Designing a minibinder for the ribonuclease VapC

How does a small protein cover an oily surface without stranding the charges beside it? Burying leucines and phenylalanines releases water, but burying a charged group is costly unless it finds a partner. This site on the bacterial ribonuclease VapC poses that problem, with nonpolar, acidic and basic side chains spread over helices, loops and a strand. Every structure and outcome here comes from a computer model's assessment of the interface, and none has been confirmed by experiment.

The target sequence is: MIGLDTNVLVRFLVEDDPDQGRAARALFDRLTEADPGFLSREVMIETVWVLERAYRFDRAQISGALSGLLDAAELVIEAGEDIALALERYRKGGPGMADHMIRIAADRAGCDTVYTFDRKAAAQGDMTLLT

The starting binder, 69 residues long, is: SEEEEELERKAEELERAVRGGEITTIEELDRAIEEFEEGIARSIGFPPLQAVFNYLYMLVTFKRKRLAQ

Backbone model:
Amino acid sequence: MIGLDTNVLVRFLVEDDPDQGRAARALFDRLTEADPGFLSREVMIETVWVLERAYRFDRAQISGALSGLLDAAELVIEAGEDIALALERYRKGGPGMADHMIRIAADRAGCDTVYTFDRKAAAQGDMTLLT
Amino acid sequence: SEEEEELERKAEELERAVRGGEITTIEELDRAIEEFEEGIARSIGFPPLQAVFNYLYMLVTFKRKRLAQ
Repeated sequence: MIGLDTNVLVRFLVEDDPDQGRAARALFDRLTEADPGFLSREVMIETVWVLERAYRFDRAQISGALSGLLDAAELVIEAGEDIALALERYRKGGPGMADHMIRIAADRAGCDTVYTFDRKAAAQGDMTLLT
Repeated sequence: SEEEEELERKAEELERAVRGGEITTIEELDRAIEEFEEGIARSIGFPPLQAVFNYLYMLVTFKRKRLAQ
């Protein structure tokens, strides 16, 4: 099993560097169920941010692409059920992907609420504005 | 553009077919792979569309490998 960094995943999805895109594709072509690629939750969150900010993907495009990765048995995605839930919420609106993941992690830990200074996260992400 | 819109319709049609389980034989998978490779080449300069072709290519090539075993 091999780990995949954010830049490898981005080059696979967006071939704006031909040499790196070719290398990323060749790496993905070698993955199997017996020898999978690993994507951490950190890589998944960072990928959403990169596609949104650097490449101007909309939420439907990001959610579609990352949901496609979740369908592959040749990819092991850390906390894949939480990632799937976060992507579903992210697609519907509210704060960024990281905030959706923060709220889900807090729920898993049994937190009563998540405090934030971010007005948008409080209004749209089921968090409590700290004043 | 007219070409970008055509590629978007093609990507949506292919995505529906792949995710709907309509592509099941080796011959169908090989045809789909050729379509995705063409889509990847034609979508240079359109990153969101290229990402669709690339992740569909991944899903189909993985399925083809599993089926060929």

The binder meets the target mainly through its third helix. Each mutant carries one substitution and is compared with the running best, which at first is the starting binder.

1. What happens if we change the binder's Phe62 to Arg? The ring, on the third helix, lies against the target's Leu31, Ala72 and Glu74. The mutant is strongly disfavored by the calculation. The model cannot place it on the target with confidence, so there are no new contacts to read. Arginine might have paired with Glu74, but a flexible, charged chain is probably a poor replacement for a ring covering nonpolar groups.

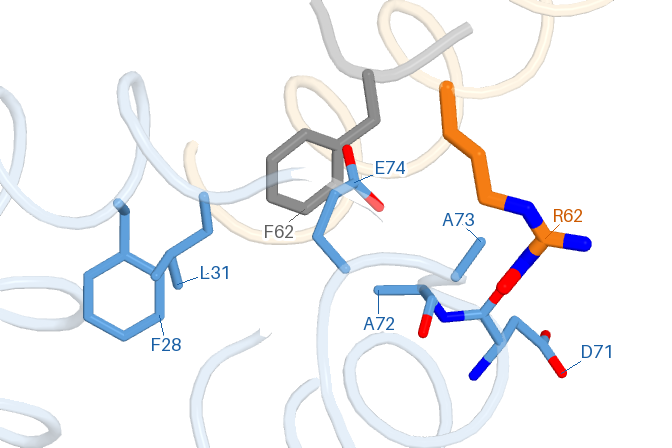
Phe62 to Arg near the target's Leu31, Ala72 and Glu74, with the old side chain in gray, the new one in orange and target residues in blue. In every panel, a dashed line is a polar contact in that particular model; the text follows the consensus of the predictions, so the two can differ.

2. One turn along the helix, the binder's Arg66 forms a salt bridge with the target's Glu74, so what follows from Arg66 to Leu? The calculation disfavors this heavily, and again no reliable bound arrangement emerges. Leucine has no way to pair with a carboxylate, which suggests that the salt bridge helps secure this end of the helix.

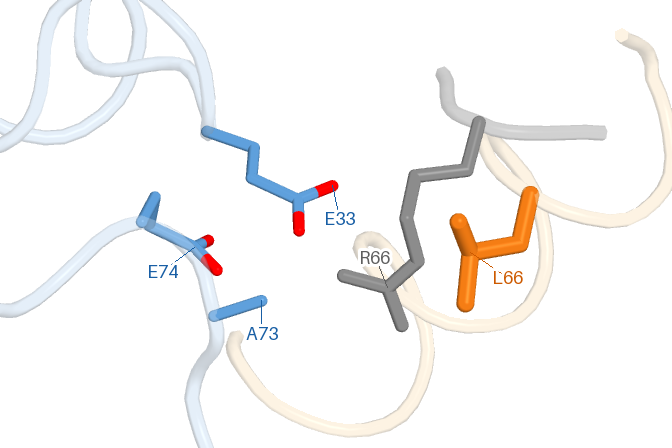
Arg66 to Leu, with the target's Glu33, Ala73 and Glu74.

3. How does Leu59 to Phe fare, given that this third-helix leucine rests against the target's Asp71 and Ala72? It is disfavored by the calculation. The ring touches Gly68 and Asp71 but leaves Ala72, while the binder's Tyr55 loses its own contact with Gly68. A broad, rigid side chain may sit awkwardly against this stretch of target helix.

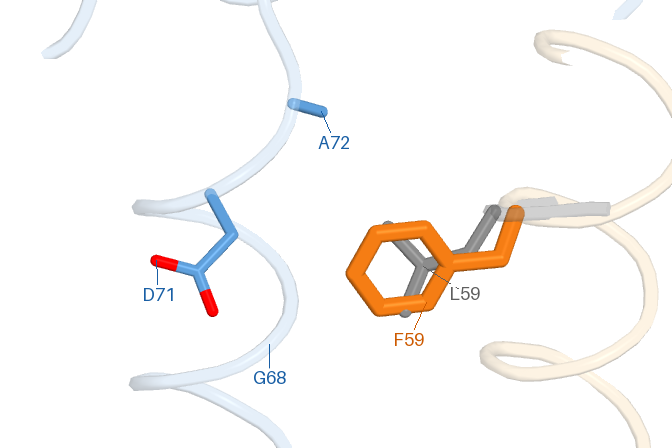
Leu59 to Phe beside the target's Gly68, Asp71 and Ala72.

4. The binder's Ala51, early in the third helix, touches the target's Leu13 and Phe57 and shares a backbone hydrogen bond with Leu13. What does Ala51 to Met do? The calculation disfavors it. Methionine keeps those neighbors and reaches the target's Leu51, Gln61 and Ala65, and the binder's Asn54 gains a hydrogen bond to the target's Arg25. Yet the backbone bond disappears, and the binder's Pro47 leaves the target's Val14 and Tyr55. The longer side chain probably props the helix away from a surface that alanine lets it approach.

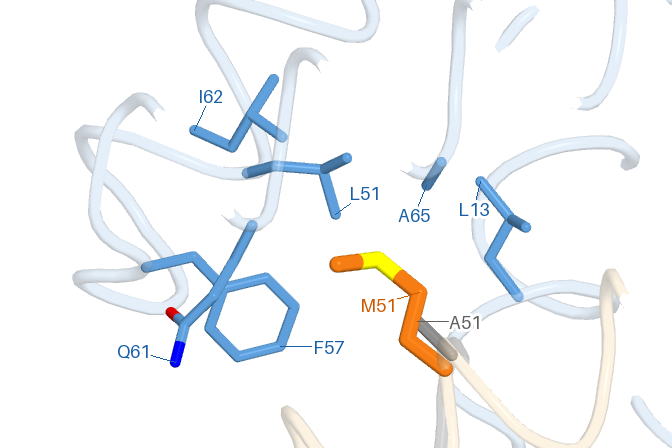
Ala51 to Met among the target's Leu13, Leu51, Phe57, Gln61 and Ala65.

5. What if we try Phe62 to Ala, putting a methyl group where the binder's ring meets the target's Leu31, Ala72 and Glu74? This mutant is sharply disfavored by the calculation. Alanine touches only Glu74, although the binder's Met58 picks up Ala72. No charge has been introduced this time, so losing the ring's nonpolar bulk seems to be damaging in itself.

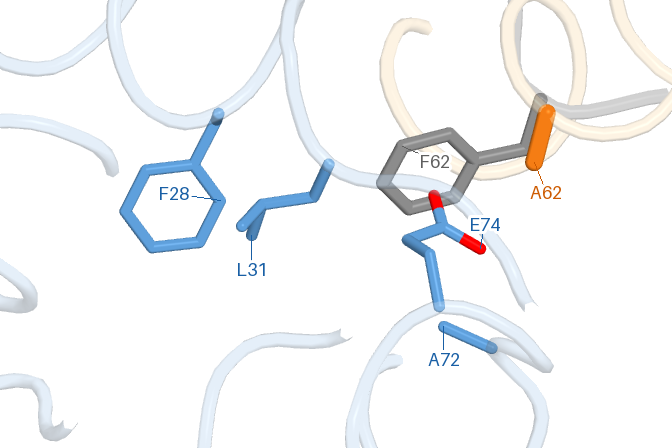
Phe62 to Ala, with the target's Phe28, Leu31, Ala72 and Glu74.

6. And what of Leu59 to Ala, shortening the binder side chain that lies on the target's Asp71 and Ala72? The calculation rates it about level with the running best, which stays in place. Alanine makes no lasting contact with the target, and the binder's Met58 loses touch with Leu75. Leu59 evidently contributes little: a residue can be at the interface without carrying it.

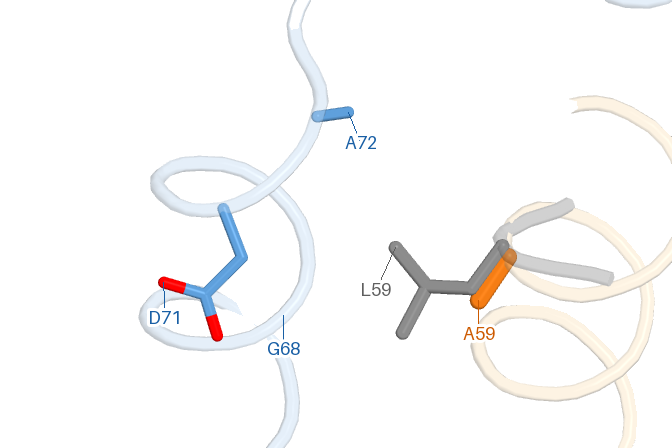
Leu59 to Ala opposite the target's Gly68, Asp71 and Ala72.

7. Over on the binder's first helix, Arg19 forms a salt bridge with the target's Asp71. Where does Arg19 to Leu take us? To a mutant that the calculation disfavors. Leucine only grazes Asp71, and the likely cost is the loss of a long, positive side chain able to reach the acid.

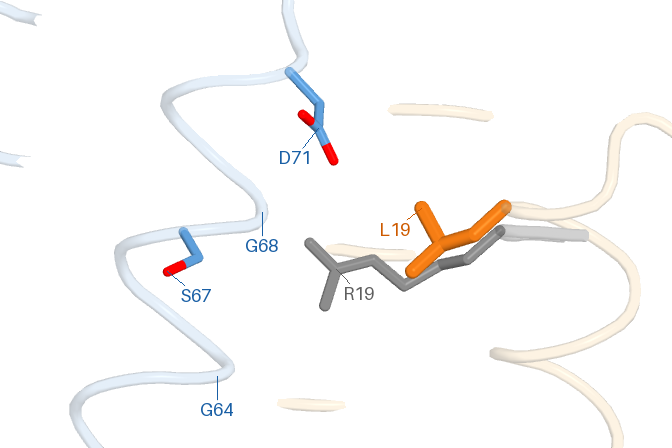
Arg19 to Leu near the target's Gly64, Ser67, Gly68 and Asp71.

8. What should we expect from Thr61 to Ser, when this threonine on the binder's third helix only brushes the target's Asp29? The calculation favors the substitution, and the mutant becomes the running best. Serine has no persistent target contact. Elsewhere, the binder's Glu37, on the second helix, gains a salt bridge with the target's Arg25, and the binder's Tyr57 gains a hydrogen bond to Asp29. Removing a methyl group may let these neighbors settle, though serine's own contacts do not explain the gain.

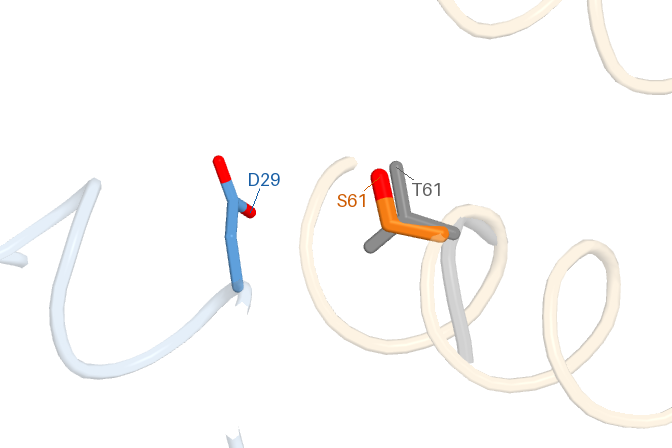
Thr61 to Ser beside the target's Asp29.

9. With Ser61 in place, what comes of Tyr55 to Ile in the binder? This third-helix tyrosine lies along the target's Gly64, Ala65 and Gly68. The mutant is favored by the calculation and takes over as the running best, so we carry both Ser61 and Ile55 forward. Isoleucine gives up Gly64, keeps Ala65 and Gly68, and reaches Leu13 and Leu69. Its compact, branched shape appears to fit down against the leucines, where the ring lay across the smaller residues.

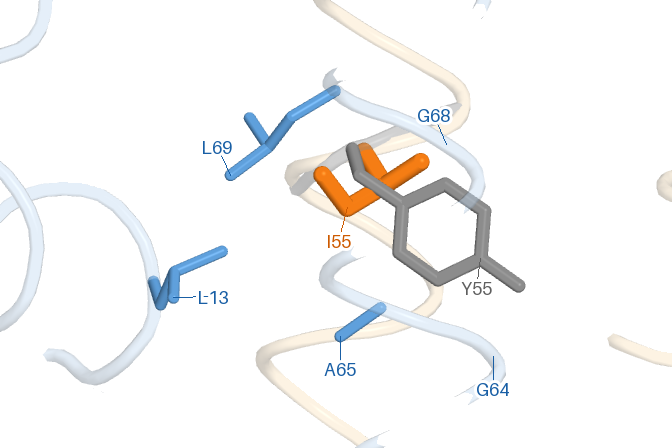
Tyr55 to Ile among the target's Leu13, Gly64, Ala65, Gly68 and Leu69.

10. The binder's Met58, midway along the third helix, nestles among the target's Phe12, Phe28, Leu69 and Leu75. How do such surroundings receive Met58 to Phe? The calculation disfavors it by a wide margin. The ring keeps Phe12, Phe28 and Leu75 but trades Leu69 for Ala72 and Glu74. The binder's Gln50 also lets go of the target's Glu15, and the binder's Tyr57 no longer packs against Asp29. Methionine can presumably bend to fit this pocket, whereas a rigid ring shifts the helix.

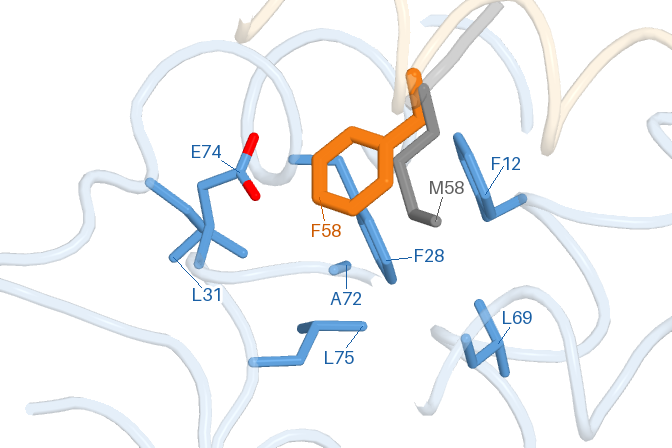
Met58 to Phe, with the target's Phe12, Phe28, Leu69, Ala72, Glu74 and Leu75.

11. What about Phe62 to Leu, which offers the target's Leu31, Ala72 and Glu74 an aliphatic side chain in place of the binder's ring? It is disfavored by the calculation, though less severely than alanine was on the starting binder. Leucine retains only Glu74. The binder's Asn54 gains a hydrogen bond to the target's Glu15, but Gln50 loses its hold there, and the salt bridge from the binder's Glu37 to Arg25 breaks. Being nonpolar seems insufficient without the reach to span Leu31 and Ala72.

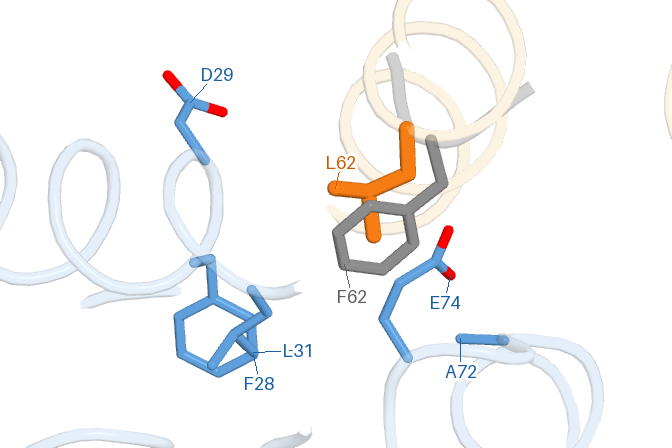
Phe62 to Leu near the target's Phe28, Leu31, Ala72 and Glu74.

12. How does Phe62 to Arg behave now that the binder contains Ile55 and Ser61? The ring still contacts the target's Leu31, Ala72 and Glu74. Once more, the calculation strongly disfavors the substitution. This time we can see arginine lying against Thr32 and Glu74, without a salt bridge. The binder's Met58 gains Ala72, but its Ile55 leaves Ala65, and the polar links to the target's Arg25 and Asp29 vanish. Every replacement at position 62 that we can inspect abandons Leu31 and Ala72, which points to that packing as the ring's job.

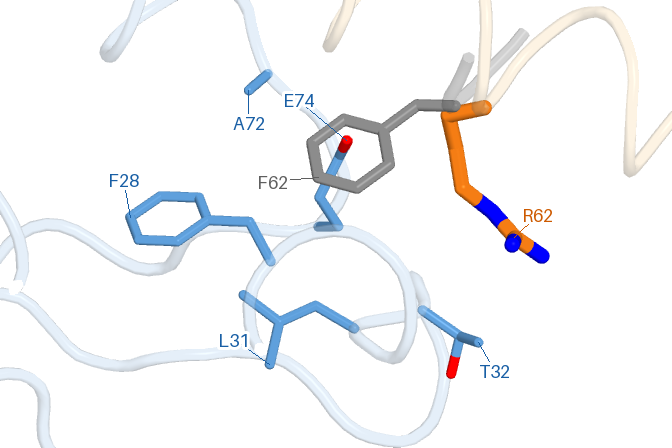
Phe62 to Arg, with the target's Leu31, Thr32, Ala72 and Glu74.

13. Near the start of the third helix, the binder's Pro48 leans on the target's Phe57 and Gln61. What is the effect of Pro48 to Tyr? The calculation shows no clear preference, and we keep proline. Tyrosine touches the same partners, while the binder's Ile55 loses Ala65. The larger ring finds nothing new, so this position probably has room to spare.

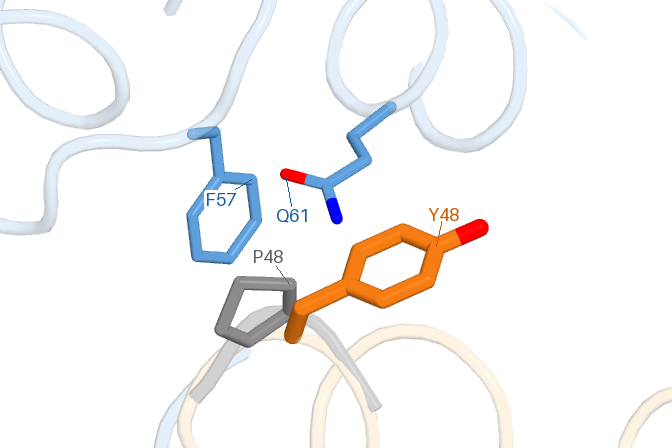
Pro48 to Tyr against the target's Phe57 and Gln61.

14. What does Leu59 to Tyr bring, with a hydroxyl-bearing ring replacing the binder's leucine beside the target's Asp71 and Ala72? The mutant is disfavored by the calculation. Tyrosine touches Gly68 and Asp71 and hydrogen bonds to the Gly68 backbone, but the binder's Ile55 loses Gly68 and its Met58 loses Leu75. As with phenylalanine, aromatic bulk seems ill suited here, and a new hydrogen bond does not make up for it.

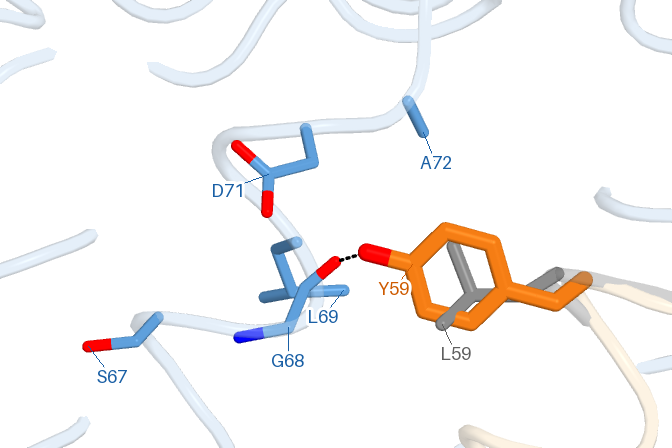
Leu59 to Tyr alongside the target's Gly68, Asp71 and Ala72.

15. The binder's Gln50, on the third helix, packs against the target's Glu15 and hydrogen bonds to its backbone. What changes with Gln50 to Asn? Very little, by the calculation, and glutamine stays. The shorter amide loses the packing but preserves the hydrogen bond, which may be the part that matters. The binder's Asn54 gains contact with Leu13, while Glu37 loses its salt bridge to the target's Arg25, so that bridge appears dispensable here.

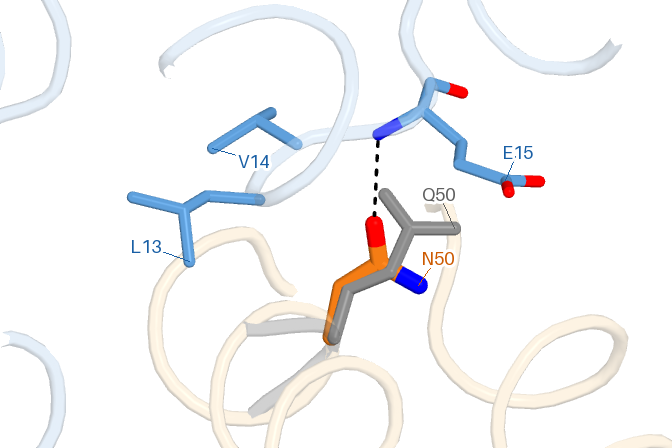
Gln50 to Asn by the target's Leu13, Val14 and Glu15.

16. How does Leu59 to Ile compare, moving the branch point of the binder side chain that touches the target's Asp71 and Ala72? It is neither favored nor disfavored by the calculation, and leucine remains. Isoleucine makes no consistent target contact, Ile55 loses Gly68, and Met58 loses Leu75. Those same losses accompanied tyrosine, so they cannot alone explain its result. The simplest inference is that position 59 accepts aliphatic side chains and has trouble with aromatic ones.

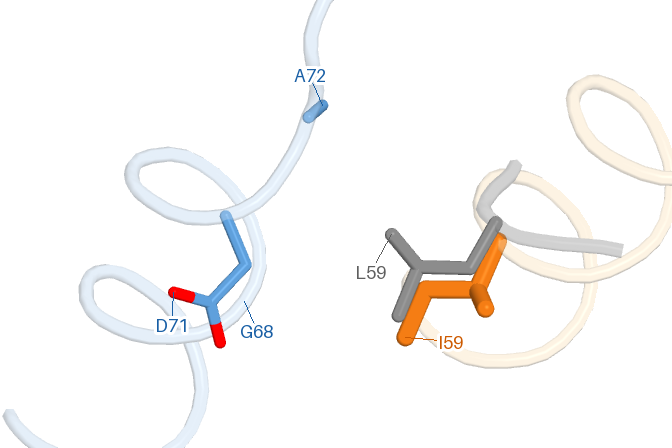
Leu59 to Ile facing the target's Gly68, Asp71 and Ala72.

The best design overall is the mutant from trial 9, combining Tyr55 to Ile with Thr61 to Ser. The calculation favors it greatly over the starting binder and models its interface with confidence.

Its sequence is: SEEEEELERKAEELERAVRGGEITTIEELDRAIEEFEEGIARSIGFPPLQAVFNILYMLVSFKRKRLAQ

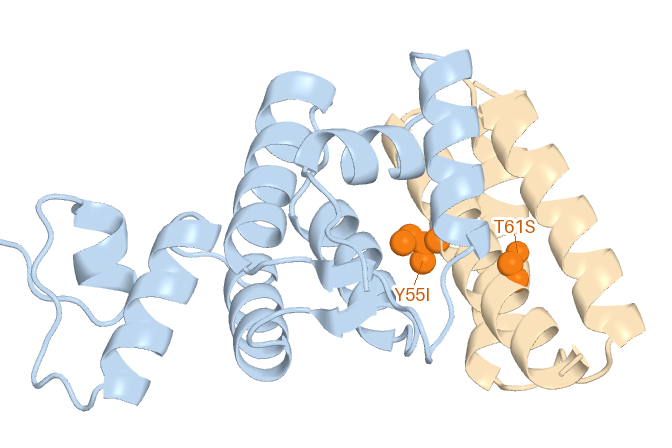
The final complex, with the target in pale blue, the binder in pale orange and the substituted side chains, Ile55 and Ser61, as orange spheres.

So what does this target want from a binder? The predictions favor a helix with closely fitted nonpolar side chains: a small alanine at 51 against the target's Leu13 and Phe57, a branched isoleucine at 55 reaching Leu13 and Leu69, a flexible methionine at 58 among Phe12, Phe28, Leu69 and Leu75, and a phenylalanine at 62 spanning Leu31 and Ala72.

Around that core, they favor the binder's Arg66 paired with the target's Glu74, and serine over threonine at 61. Arginine is also preferred to leucine at 19, although its salt bridge with Asp71 is seen in the starting complex and is not evident in the final one. The binder's Asn54 and Lys65 hydrogen bond to the target's backbone, but their importance is untested. There is some freedom at the binder's other positions, with proline or tyrosine at 48, either amide at 50, and leucine, isoleucine or alanine at 59.

The predictions argue against lengthening the side chain at 51, placing aromatic rings at 58 or 59, shrinking or charging the side chain at 62, and exchanging either Arg19 or Arg66 for leucine.